# Side-chain changes in a nanobody against aspartate 1-decarboxylase

The target was bacterial aspartate 1-decarboxylase: MLVKALKAKIHRATVTDAELNYPGSVAIDTNLLKASGIRPYEEVLLANINNGERVETYVVPAPEGSGRIGILGAAARKFEPGDIVIIINFGYYSPEEMEKHKPVVVVADDKNGIAKTM

The starting nanobody, numbered sequentially along its chain, was: QLQLVESGGGLVQAGGSLRLSCTASGSRIWTGWFRQGPGKEREFVAVIYWEDLGTYYVDSVKGRFTISRDNAKNTLYLQMNSLKSEDTAVYYCAATAPFNYRGGYWGKGTRVTVSS

The predicted pose of the binder on its target:
């Protein structure tokens, strides 16, 4: 039996744009994806600190160094540019894998660069 | 493997326009433009996603630059209007391959010089 557990988190990133009229996804600067280990098309839970909204979506990469955190599609109704978001990524682990598991936490700075990795 | 070739750079006066082109081969999630000004780090300019996931621009070029593509010619364009001296840079076409974001692919660059 597999356990669903936190794989990675991008903590306190800043939303740069929200576009309703596109297919649903979140575009994330590739520097943050590399640091967290989150890959394109993986599922994430977005938690909006400013308003408490939560949305499940999938990731597409934004260019390295762009600083982009773009909320695309229907989720865009729950975000505004400037909102602070927590981006939460899960994995499935065996009980044996869980004994050694350490999730990766990346703290974003105010330009969506890497402030700290834990 | 992606291959990217830029063209269309040159010398232009402030307020003028240029159109950059990039031919690309291979599959990609997005194609975009970066630039490196004299003594500066390379910075993001604009991106267009395939499958209609939209476009995105750095704030300093919004309303002045337009990214587009012609799929029949496998070509990416950057239309640059109302050029300013701070737009002077080497412009690079870039892309990320599907399912592998680890390394971007880059062209050799095309120089844009905006004289005041």

Every structure and binding outcome here was predicted by modelling, not measured.

## Y56Q

We began with Y56Q, and the prediction was a large setback. Binder Y56 had rested against target T16, D17 and R68, whereas the glutamine variant could not be placed reliably. The broad ring probably supplied packing that a flexible amide could not. The starting design stayed in front.

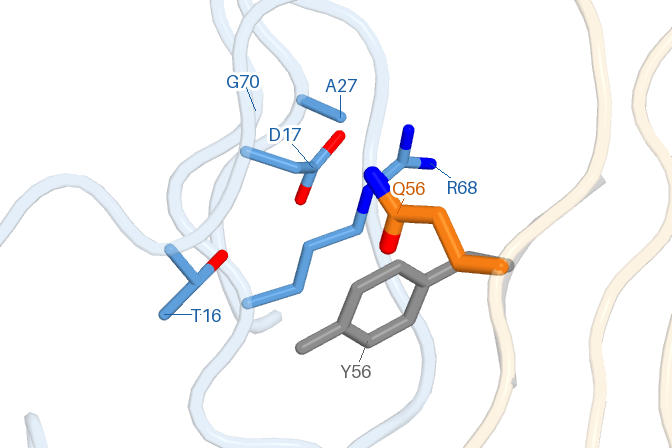
Y56Q overlaid on the earlier pose near target T16, D17 and R68, with the old side chain gray, the new one orange and target residues blue. In every panel, a dashed line is a polar contact in that particular model; the text counts only contacts that most of the models share.

## G104Q

Following G104Q, the complex was predicted to be far more stable. Glycine had made no lasting contact, but glutamine lay against target E64 and hydrogen-bonded to its backbone, plausibly adding an anchor. Meanwhile, binder Y49 gained packing against target P61, and binder W30 lost its hydrogen bond to that proline's backbone. This variant became the current lead.

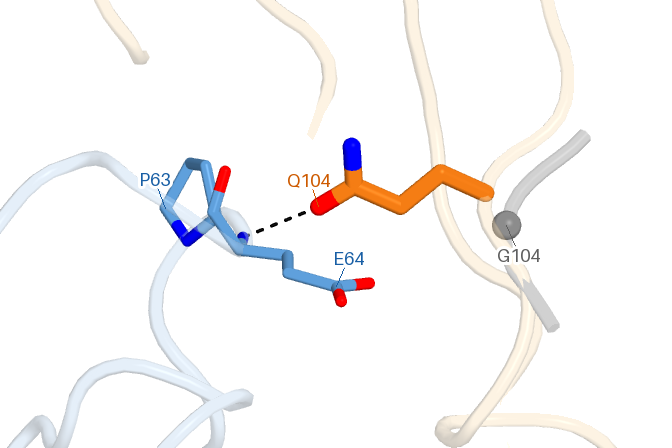
G104Q beside target P63 and E64.

## W30L

For the W30L variant, predicted binding was far weaker than the current lead's. The tryptophan had covered target P61 and P63, and with leucine no dependable pose emerged. Proline rings sit well against aromatic faces, which leucine lacks. W30 stayed.

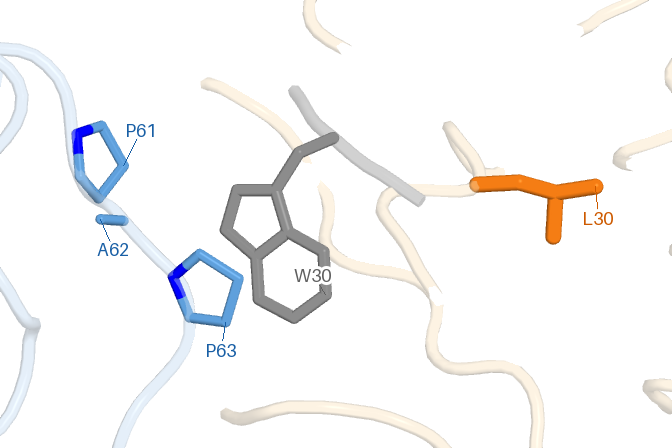
W30L overlaid on the earlier pose near target P61, A62 and P63.

## L53G + Q104D

Carrying L53G + Q104D, the binder was predicted to fall far short of the current lead. Binder L53 had touched target P23 and V60, and binder Q104 had held target E64. The variant had no convincing placement. Glycine removed a hydrophobic side chain and aspartate may have repelled E64, but their effects could not be separated.

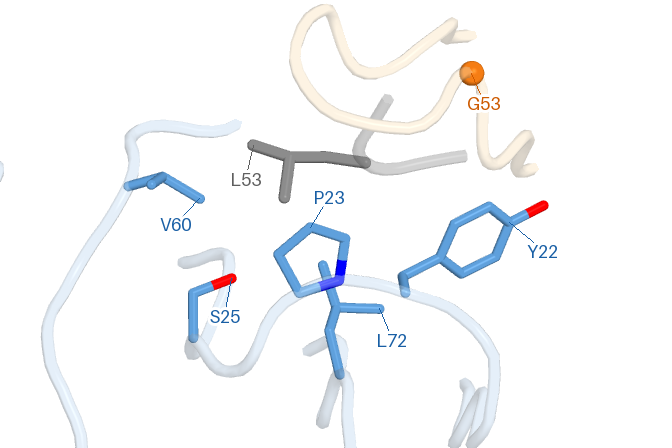
L53G overlaid on the earlier pose near target P23, V60 and L72.

## Y101S + Q104I

The computed verdict on Y101S + Q104I was a large setback. Binder Y101 had nestled against target L33, R39 and P40, while the small serine made no consistent contact. Isoleucine still touched target E64 but could not supply the hydrogen bond. Either loss may have mattered, and neither change was kept.

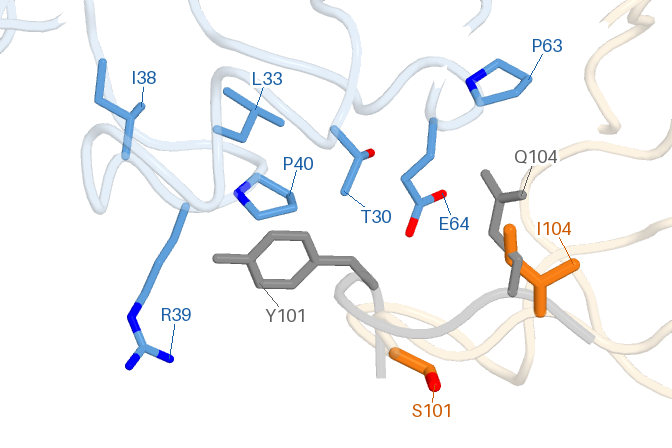
Y101S + Q104I with target L33, R39, P40 and E64.

## D52F

After D52F, the modelled complex was about equally stable. Aspartate had only grazed target Y22 and P23, and phenylalanine settled against P23. That extra contact brought no evident benefit, so D52 stayed.

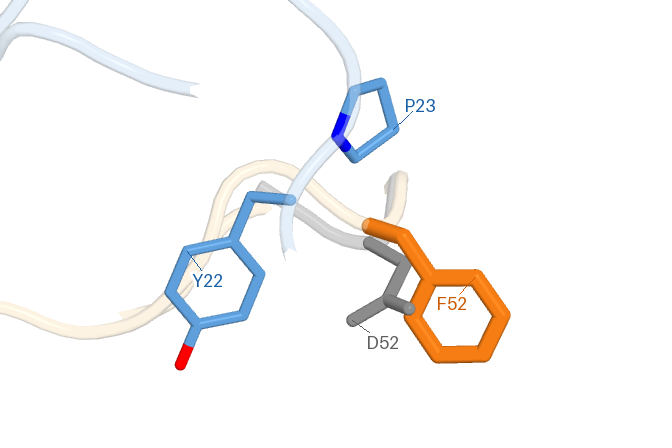
D52F beside target Y22 and P23.

## V47I + Y101I

Next came V47I + Y101I, whose predicted binding was far weaker than the current lead's. Binder position 47 still met target P63. At binder position 101, isoleucine kept target P40 but lost L33 and R39. The missing ring was a plausible cause, although extra bulk at 47 could also have hurt.

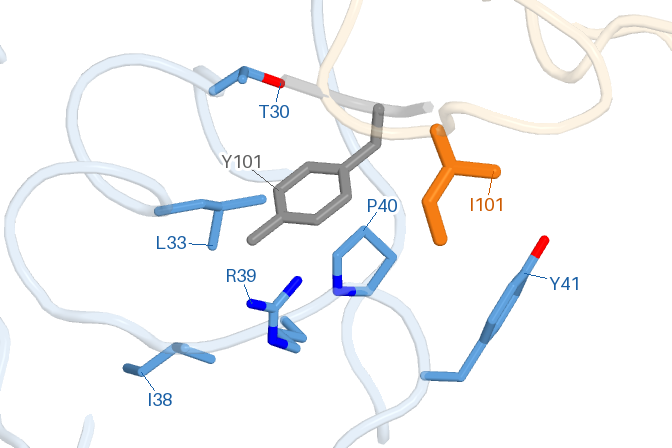
Y101I near target L33, R39 and P40.

## Y49V

With Y49V, the binder was predicted to underperform the current lead by a wide margin. The tyrosine had both leaned on target P61 and hydrogen-bonded to its backbone. Valine yielded no reliable pose, perhaps because its short, branched side chain could not reach this surface.

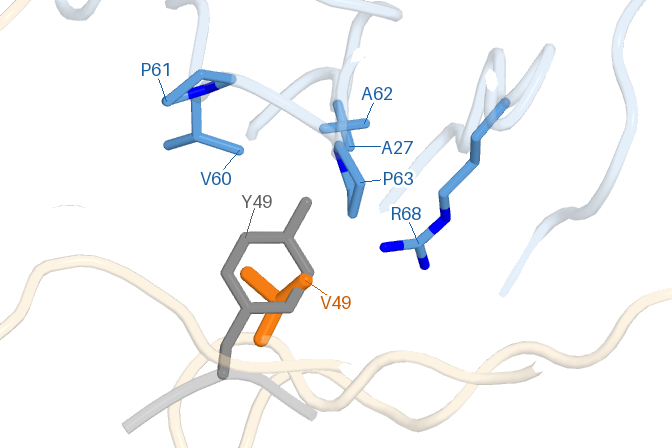
Y49V overlaid on the earlier pose near target V60, P61 and R68.

## L53I

L53I came out as a neutral change in the prediction. Leucine had sat against target P23 and V60, whereas isoleucine only brushed those residues, Y22 and L72. Close packing here seemed dispensable, and the current lead stood.

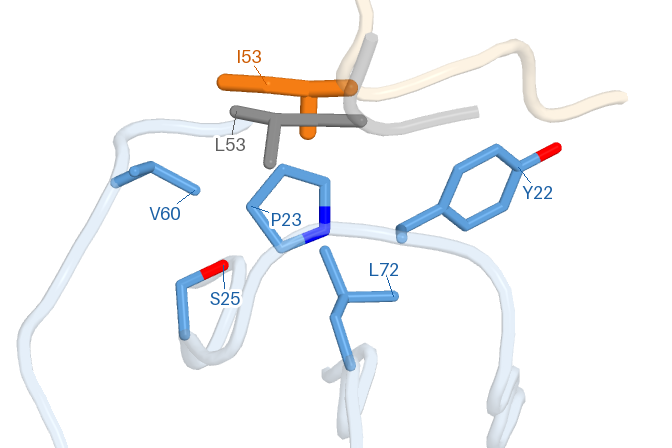
L53I among target Y22, P23, V60 and L72.

## T31M + G103N

Following T31M + G103N, the complex was predicted to be more stable. Neither binder position had a persistent target contact before or after, so the contacts did not explain the gain, and neither change could be credited alone. Both joined G104Q in the current lead.

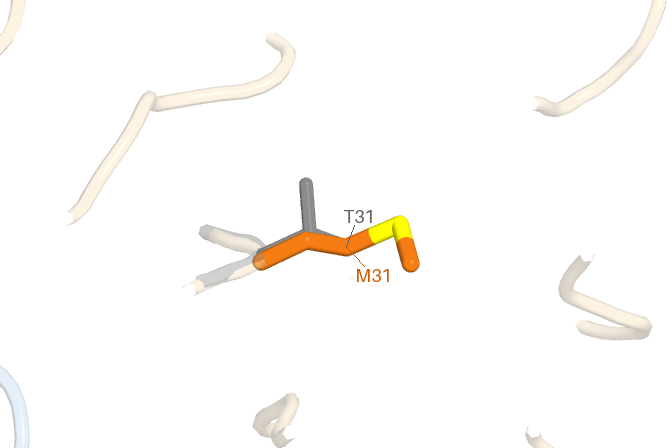
T31M, with no target residue close enough to draw.

## L53I + Y56Q

For L53I + Y56Q, computed binding was far weaker than the current lead's. Binder position 53 kept target L72 but lost P23 and V60, while binder position 56 kept target R68 but lost T16 and D17. The earlier single changes pointed to Y56Q as the likelier cause.

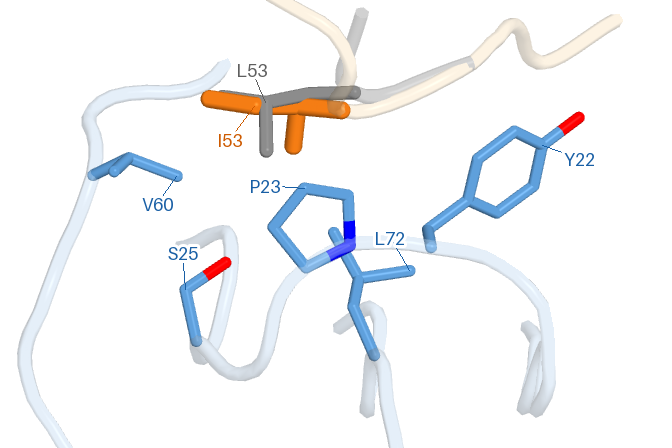
L53I near target P23, V60 and L72.

## Y49L + L53N

The binder carrying Y49L + L53N roughly matched the current lead in predicted binding. Leucine at 49 traded the packing and hydrogen bond at target P61 for contact with target V60. Asparagine at 53 gave up target P23, V60 and L72 and merely skimmed Y22.

Elsewhere, binder W30 gained target P61 and A62, and binder D52 gained target P23, possibly compensating. Leucine's longer reach may explain the contrast with valine at 49. The pair was not carried forward.

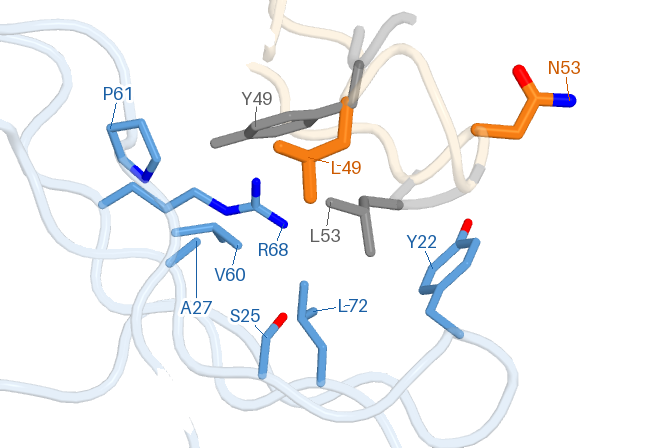
Y49L + L53N near target Y22, V60, P61 and L72.

## G54V

The prediction for G54V was neutral. Glycine had scarcely met target Y22, while valine pressed against Y22 and L72. Binder Y49 gained a hydrogen bond to target R68, but binder L53 lost target P23 and V60. Gains and losses may have cancelled, and G54 stayed.

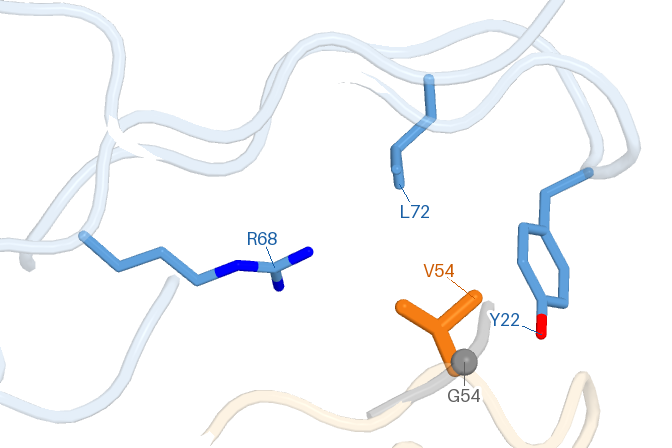
G54V beside target Y22, R68 and L72.

## Q104H

After Q104H, the modelled complex was less stable. Like glutamine, histidine hydrogen-bonded to the backbone of target E64, and it also lay against that residue. The contacts therefore did not account for the decline. Q104 stayed.

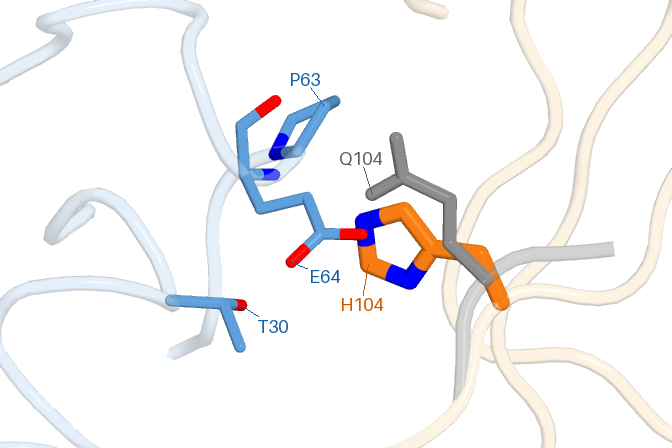
Q104H near target T30, P63 and E64.

## G54A + R102Y

We turned to G54A + R102Y, whose predicted binding was on par with the current lead's. Alanine firmed up a glancing contact with target Y22. Tyrosine kept arginine's contact with target K34 and added target L33. The hydrogen bond to K34 survived, understandably, since it used the binder's backbone.

Binder Y49 also bonded to target R68 and binder D52 met target P23, while binder L53 lost target P23 and V60. Neither change was adopted.

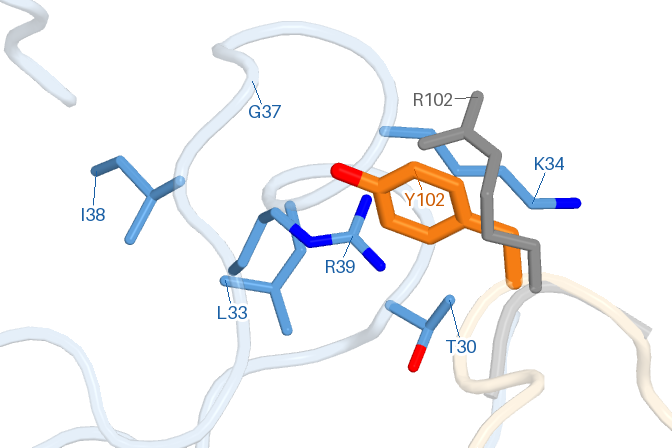
R102Y beside target L33 and K34.

## W30R + D52E

With W30R + D52E, the binder was predicted to trail the current lead badly. Binder W30 had lain against target P63, and binder D52 had hardly reached target Y22 and P23. No trustworthy pose remained. Given W30L, losing the aromatic face was the likelier problem, though D52E was never tested alone.

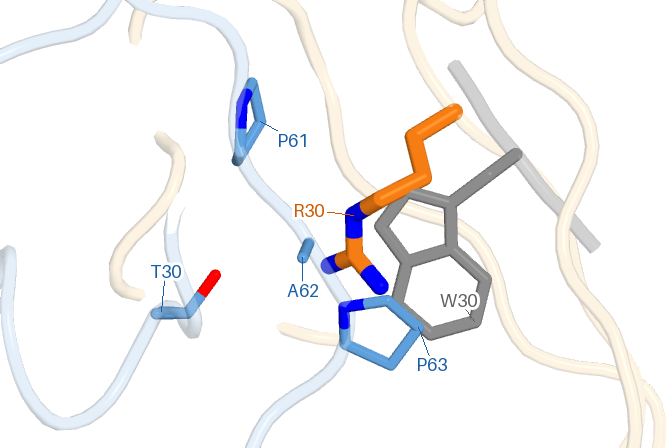
W30R overlaid on the earlier pose near target P61, A62 and P63.

## L53G + G54F

L53G + G54F amounted to a predicted setback. Phenylalanine spread across target E19, Y22, R68 and L72, where glycine had only brushed Y22. Binder position 53, however, lost target P23, V60 and L72 and just grazed Y22. Binder Y49 gained a hydrogen bond to target R68 but lost its packing against target P61. The new ring apparently did not repay those losses.

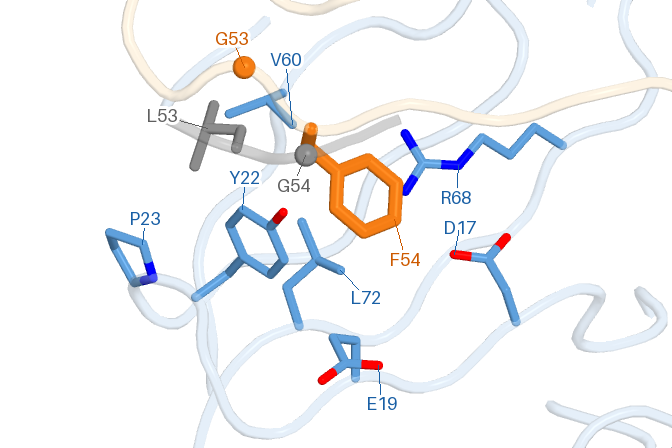
L53G + G54F among target E19, Y22, P23, V60, R68 and L72.

## What the predictions favored

The best design carried T31M + G103N + G104Q. It had a confidently modelled interface and was predicted to bind far better than the start.

Its sequence was: QLQLVESGGGLVQAGGSLRLSCTASGSRIWMGWFRQGPGKEREFVAVIYWEDLGTYYVDSVKGRFTISRDNAKNTLYLQMNSLKSEDTAVYYCAATAPFNYRNQYWGKGTRVTVSS

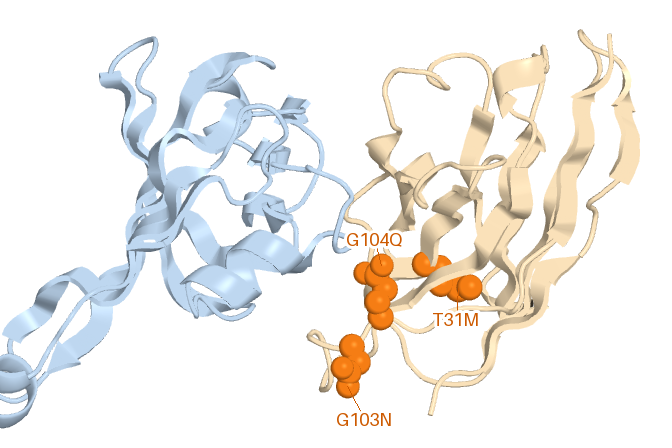
The final complex, with the target pale blue, the binder pale orange and side chains that differ from the start as orange spheres.

The predictions favored aromatic and hydrophobic cover for target P61 and P63, supplied by binder I29, W30, F34, F44, V47 and Y49. Around that core, they favored tyrosine at binder 56 against target T16, D17 and R68, and probably tyrosine at binder 101 against target L33 and P40. Glutamine was preferred at binder 104, where it reached the backbone of target E64. Binder M31 and N103 helped as a pair, without steady contact.

Binder positions 52 to 54 accepted several substitutions, although added packing there brought no predicted gain. Binder 102 held target K34 through its backbone with either arginine or tyrosine.

The changes to avoid were those that removed the rings at binder 30 and 56, shortened 49 to valine or replaced the glutamine at 104. On the less direct evidence of paired changes, the predictions also disfavored losing the ring at 101 or cutting 53 back to glycine.